# Minibinder design against the PTS system sorbose-specific EIIB component

The target was the PTS system sorbose-specific EIIB component from Anaerolineaceae.

Target sequence: MIQLVRCDDRLIHGQCVVRVISDFGIGHIVVCDDFVAGNAVLKNVFLLAAPSGIKTEILSVEQAAARMDALQSEAANVLILVRSPETALSLYLAAPQLKKELNIGPMSNRPNAKKATMYCSLTKDEAVAVHQLAFLGVRVYFNQVISQKAVEWAEIEQQFK

Starting minibinder: MEVFDDDDFRELLELLRELAELLASIGEGSDEARWLSDMLIFFFEFFVRAISRAEEREEFRRA

Structure prediction before any mutation:
Amino acid sequence: MIQLVRCDDRLIHGQCVVRVISDFGIGHIVVCDDFVAGNAVLKNVFLLAAPSGIKTEILSVEQAAARMDALQSEAANVLILVRSPETALSLYLAAPQLKKELNIGPMSNRPNAKKATMYCSLTKDEAVAVHQLAFLGVRVYFNQVISQKAVEWAEIEQQFK
Amino acid sequence: MEVFDDDDFRELLELLRELAELLASIGEGSDEARWLSDMLIFFFEFFVRAISRAEEREEFRRA
């Protein structure tokens, strides 16, 4: 069953990913990213660096959407990782049956990014994608790990209007 | 990735070199180039730590 959909700009190599795997009892990681899925060399490096003992796959948005019913019914706990809210939006549009809950973990500070939380900065385009996700009924919340108090998008969205 | 031999290490360095060439081919200023550049730094750090653990295990086996 899909236990978590998480945005982390470092994907499987994000700072807290080991803790997230443990907290959610994850047995299967799906990295959903068109650029990584479309580049064999980059895909191989991601898979080589993946956590031991956990099934890891790298899929395009289209591939993940095509397998969504199977991923939702899988006995193992599934983590879906996307690198940006824009990718998350694409996935929710392609697979509207997906659980309407998105965790945003770390998002690095970048040029033209505004701080949303202690560990997350969003560009204007990323904030637009989060607004669109919220309009689709997706609960968007920010924390690095389950033990941190979540910041709901509704609490901070006015900063990004 | 817990185990590296010399062939695994050479393969890894070749992959990182190919990723650097990919980065150079994308061009500056794109979101993909920036992201890949940041990821290369993290891949390098990750693999340095993995090599260090492999060297520690090899030293322990010899002792």

All structures and binding effects were predicted computationally rather than measured.

## 1. Leu19Lys, Ile26Thr, Glu32Gln, Phe47Met

Here the four mutations sharply lowered predicted binding, and no reliable pose emerged. In the starting baseline, binder Leu19 lay against target Val41, Leu42 and Val45, and Phe47 against target Val45 and Leu48. Ile26 grazed target Phe35, while Glu32 formed a salt bridge with target Arg83. Putting charged lysine on a hydrophobic patch may have been costly, though no mutation was isolated.

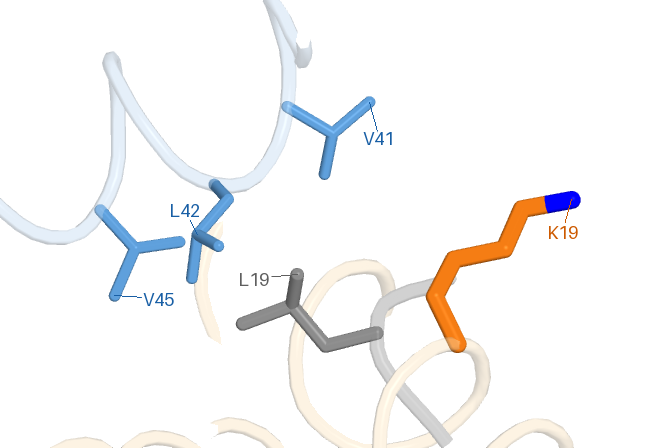
Leu19Lys overlaid on the baseline pose, with the old side chain in gray, the new one in orange and target Val41, Leu42 and Val45 in blue. Throughout, dashed lines are the polar contacts of just the one model drawn; the description keeps to bonds found in a majority of the models.

## 2. Leu19Lys, Leu22Arg, Glu32Lys, Phe46Ile

Following these mutations, the binder was predicted to bind far less tightly, and its placement was uncertain. Binder Leu22 had touched target Asn39, and binder Phe46 had touched target Ala49. Lysine again replaced the hydrophobic Leu19, and Lys32 put a positive charge where glutamate had paired with target Arg83. Either could have contributed.

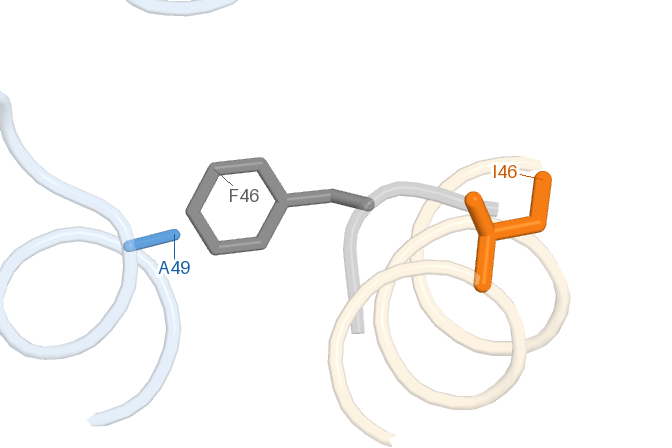
Phe46Ile overlaid on the baseline pose, with target Ala49.

## 3. Leu15Val, Glu18Gln, Arg34Met, Phe42Glu

This mutant was a weaker predicted binder than the baseline. Binder Leu15, Glu18 and Arg34 had contacted target Val45, Val41 and Pro111, respectively, while Phe42 only brushed target Arg10. Without a dependable pose, the loss could not be traced to any one change.

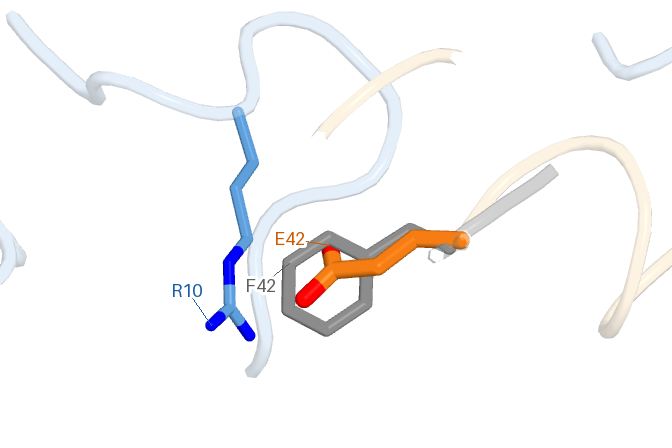
Phe42Glu overlaid on the baseline pose, with target Arg10.

## 4. Trp35Lys

Against the baseline, Trp35Lys came out far worse in predicted binding and could not be placed reliably. On the binder's second helix, Trp35 had nestled among target Leu11, Phe35, Val36, Phe46 and Arg83 and hydrogen-bonded to the backbone of target Asp9. A flexible, charged lysine probably suited this largely hydrophobic pocket poorly.

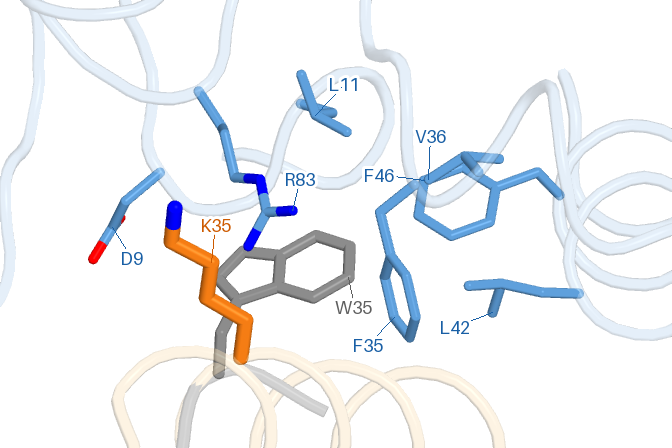
Trp35Lys overlaid on the baseline pose, with target Asp9, Leu11, Phe35, Val36, Leu42, Phe46 and Arg83.

## 5. Glu18Val, Ile26Tyr

The computed outcome of this pair was negative for binding. Binder Glu18 had rested on target Val41, and Ile26, in the loop between the binder's helices, had skimmed target Phe35. The mutant's pose was too uncertain to explain the decline.

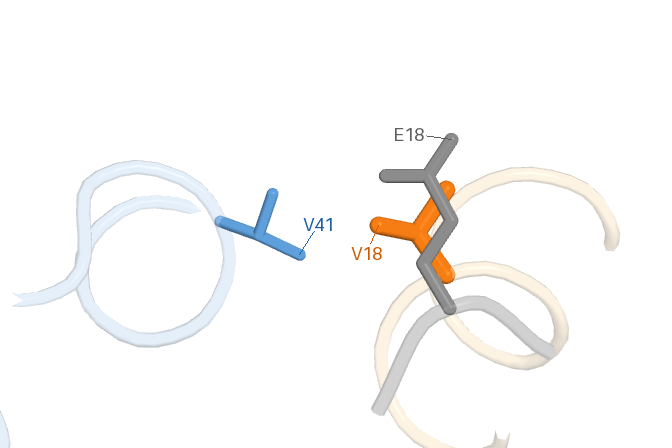
Glu18Val, with target Val41.

## 6. Asp8His, Glu11Asp

Here the two mutations raised predicted binding, and the mutant became the baseline. Neither position, both in the first helix, contacted the target consistently before or after. Elsewhere, binder Leu22 and Phe43 gained contact with target Leu42, and Met39 with target His13. Binder Leu36 left target Leu42, and Glu32 lost its salt bridge. The benefit was presumably indirect, and the contacts did not explain it.

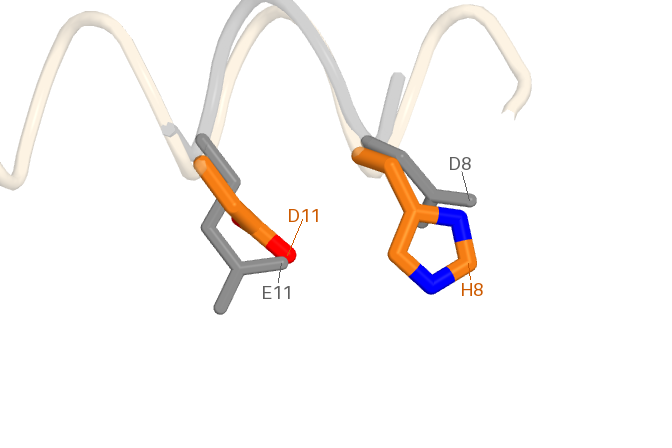
Asp8His and Glu11Asp, with no target residue close enough to be drawn.

## 7. Glu32Arg, Phe46Leu

Following these mutations, the binder was expected to bind less tightly, and no trustworthy pose was found. Binder Glu32 had touched target Phe35, while binder Phe46 had covered target His13, Leu48 and Ala49. Leucine may have covered less of that surface, or arginine may have been repelled by target Arg83.

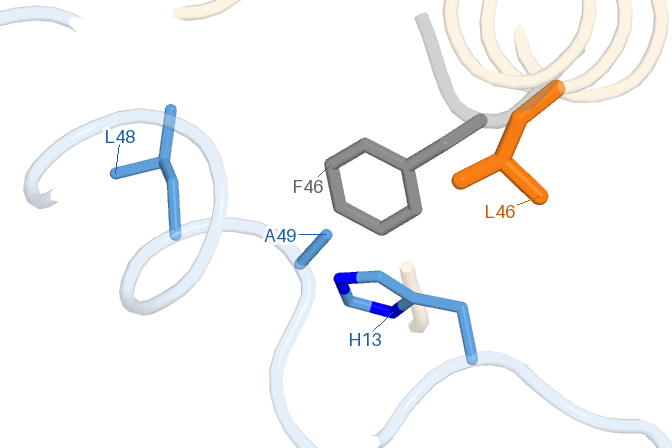
Phe46Leu, with target His13, Leu48 and Ala49.

## 8. Ile26Tyr, Trp35Phe, Met39Thr, Phe42Asp

This mutant was a stronger predicted binder and replaced the baseline. Binder Tyr26 settled against target Phe35, which isoleucine had only grazed. Binder Phe35 kept tryptophan's pocket contacts without the hydrogen bond to target Asp9. Thr39 retained methionine's contact with target Phe46 but not those with target Arg10 and His13. Asp42 formed a salt bridge with target Arg10, where phenylalanine had simply rested.

Charge pairing and added aromatic contact were plausible benefits, but no mutation could be credited alone. Ile26Tyr had also been part of the less successful mutant 5.

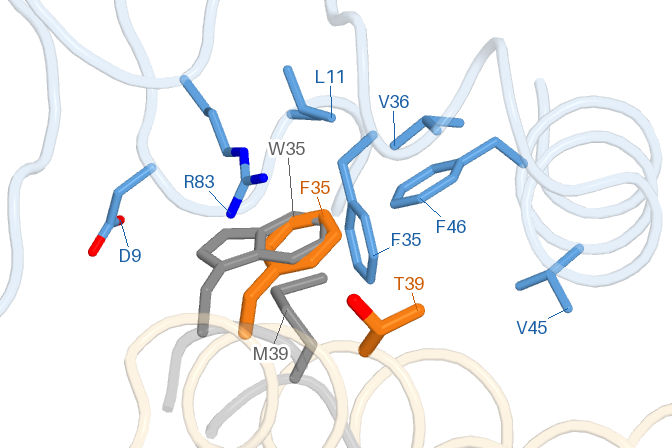
Trp35Phe and Met39Thr, with target Asp9, Leu11, Phe35, Val36, Val45, Phe46 and Arg83.

## 9. Glu18Asp

Relative to the baseline, Glu18Asp came out about equal in predicted binding and was not kept. Aspartate touched target Val41 as glutamate had, suggesting that the extra length was unnecessary. Contact with target Leu48 shifted from binder Leu12 and Phe43 to Leu15.

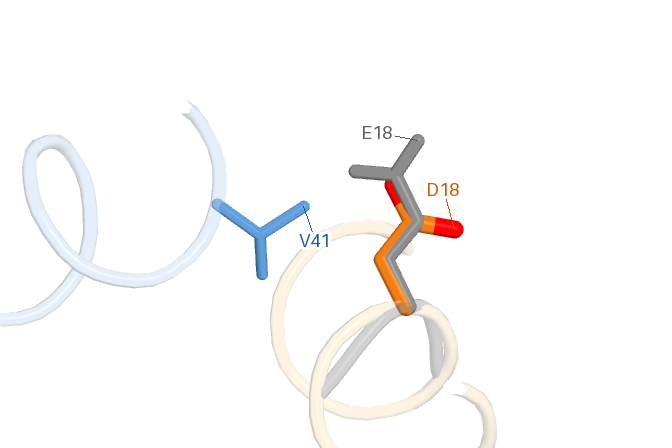
Glu18Asp, with target Val41.

## 10. Leu36Val

The computed outcome of Leu36Val was roughly flat for binding, so the baseline stood. The shorter valine still touched target Phe35 but no longer reached target Leu42, while binder Leu22 regained contact with target Asn39. The reach to Leu42 appeared dispensable.

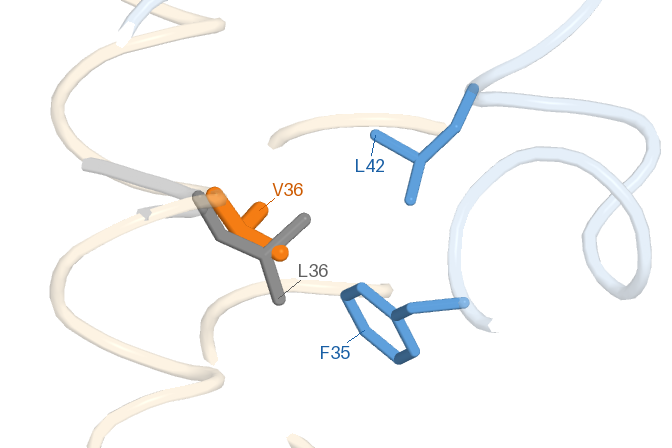
Leu36Val, with target Phe35 and Leu42.

## 11. Leu19Phe, Tyr26Asp, Leu36Arg, Asp42Glu

Here the four mutations greatly lowered predicted binding and left the pose unresolved. Binder Tyr26 and Leu36 had both lain against target Phe35, so making them charged may have spoiled that hydrophobic contact. The mutant also enlarged Leu19, which had touched target Val45, and lengthened the acid paired with target Arg10.

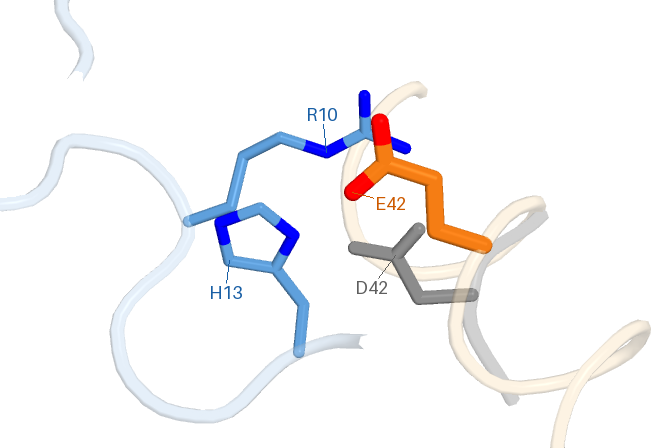
Asp42Glu overlaid on the baseline pose, with target Arg10 and His13.

## 12. Asp42Glu

Following Asp42Glu alone, the binder was predicted to bind less tightly. Glutamate kept the salt bridge with target Arg10 and also packed against target Arg10 and His13, so lost contacts did not explain the result. Perhaps the shorter, less flexible aspartate held its charge in place more easily.

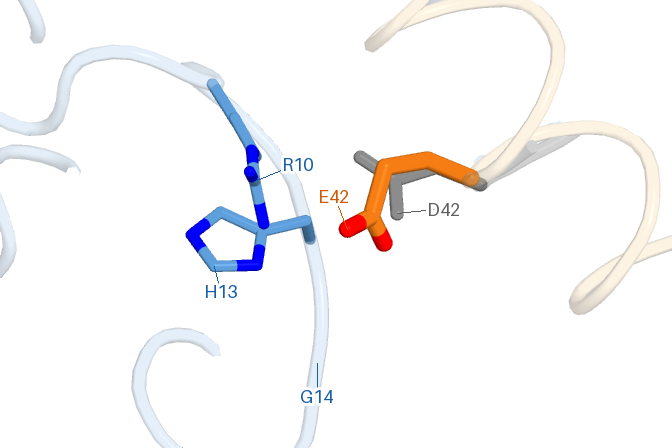
Asp42Glu, with target Arg10, His13 and Gly14.

## 13. Glu18Gly, Leu19Met, Tyr26Ile, Arg49Ile

As a variant of the baseline, this mutant was a weaker predicted binder. Binder Gly18 and Ile26 kept only faint contact with target Val41 and Phe35, respectively. Met19 added target Leu42 to leucine's contact with target Val45, and position 49 had no consistent contact either way. Binder Leu36 also lost target Phe35, and binder Phe46 lost target Ala49. Thinner packing may have outweighed methionine's added reach.

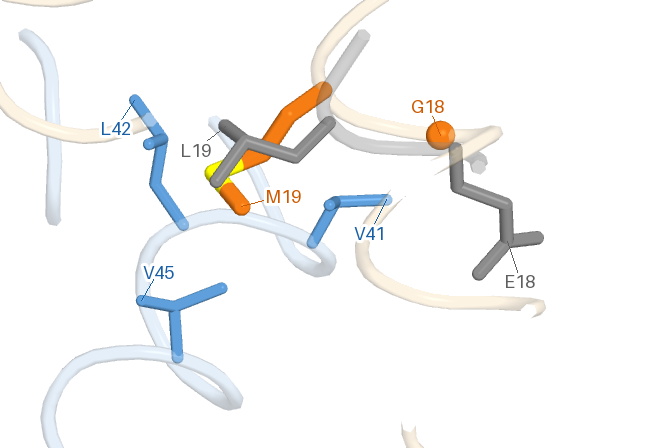
Leu19Met and Glu18Gly, with target Val41, Leu42 and Val45.

## 14. Phe35Met

Against the baseline, Phe35Met came out far worse in predicted binding. Methionine still touched target Phe35, Val36 and Arg83 but lost target Leu11 and Phe46, and binder Phe46 slipped off target Ala49. Together with the lysine result, this suggested that the pocket needed the bulk of an aromatic ring, beyond hydrophobicity alone.

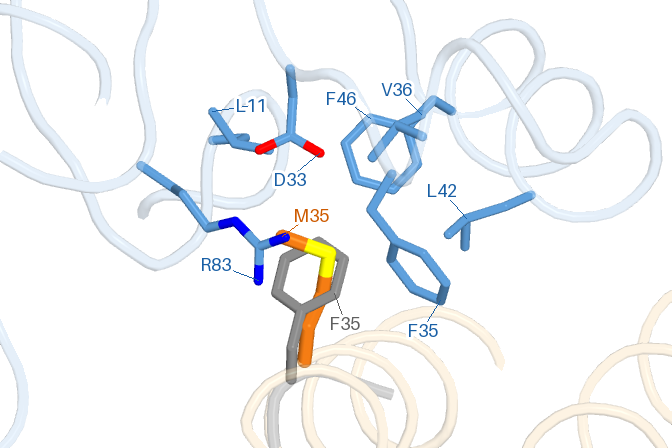
Phe35Met, with target Leu11, Asp33, Phe35, Val36, Leu42, Phe46 and Arg83.

## 15. Leu15Gly

The computed outcome of Leu15Gly was positive for binding, and it became the baseline. Binder Leu15 had contacted target Val41, Asn44 and Val45, whereas glycine merely brushed Val45. Binder Leu22 gained contact with target Val41, and Phe43 with target Ala49. Although glycine usually destabilizes helices, removing the side chain may have let neighboring residues settle onto the target.

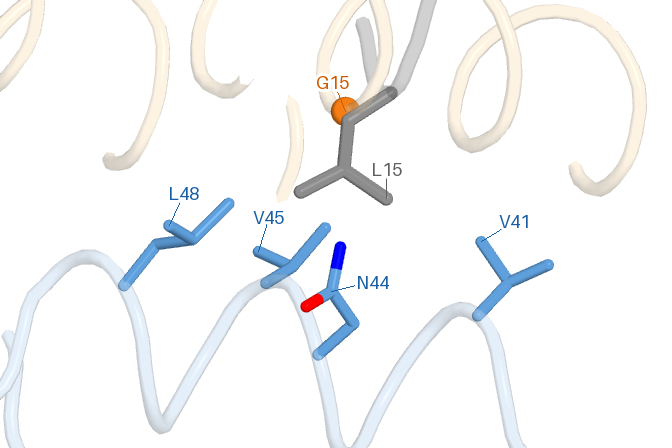
Leu15Gly, with target Val41, Asn44, Val45 and Leu48.

## 16. Leu19Asn, Glu32Lys, Asp38Glu, Phe46Asn

Here the four mutations steeply lowered predicted binding, with no dependable pose, and were not kept. Polar asparagines replaced binder Leu19, which had touched target Val45, and binder Phe46, which had covered target Leu48 and Ala49. The mutant also reversed the charge of Glu32 beside target Phe35 and lengthened Asp38, a salt-bridge partner of target Arg10. Lost hydrophobic packing was a likely contributor.

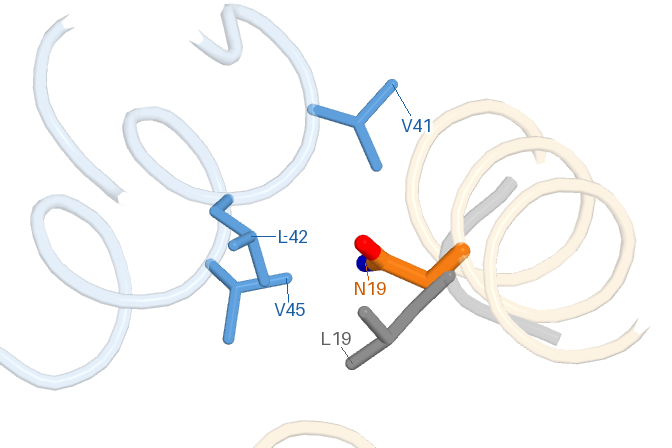
Leu19Asn overlaid on the baseline pose, with target Val41, Leu42 and Val45.

## Final design and target preferences

Mutant 15 was the best design, with a confidently modelled interface and far better predicted binding than the start. It carried Asp8His, Glu11Asp, Leu15Gly, Ile26Tyr, Trp35Phe, Met39Thr and Phe42Asp.

Final sequence: MEVFDDDHFRDLLEGLRELAELLASYGEGSDEARFLSDTLIDFFEFFVRAISRAEEREEFRRA

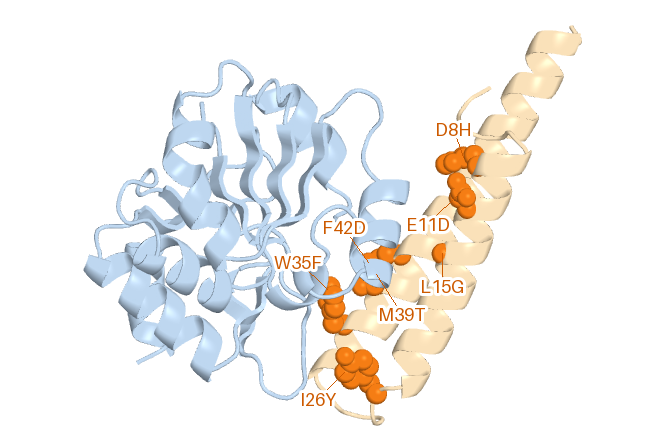
The final complex, with the target in pale blue, the binder in pale orange and side chains that differ from the start as orange spheres.

The predictions most clearly favored an aromatic residue at binder position 35, filling the pocket of target Leu11, Phe35, Val36, Phe46 and Arg83. Tryptophan and phenylalanine both served. Beside it, binder Tyr26 and Leu36 covered target Phe35, with valine tolerated at 36, and Thr39 touched target Phe46. Target Arg10 paired with binder Asp38 and Asp42, and the shorter acid was preferred at 42.

The best design also laid hydrophobic Leu12, Leu19, Leu22, Phe43 and Phe46 along the target surface formed by Val41, Leu42, Val45, Leu48 and Ala49. Glycine was favored over leucine at binder position 15, while either acid served at 18.

The predictions argued against lysine or methionine at binder position 35 and glutamate in place of Asp42. Replacing binder Leu19, Glu32 or Phe46 also accompanied weaker predicted binding every time, so polar residues at 19 or 46 and a positive charge at 32 looked best avoided, although these were only tested alongside other mutations.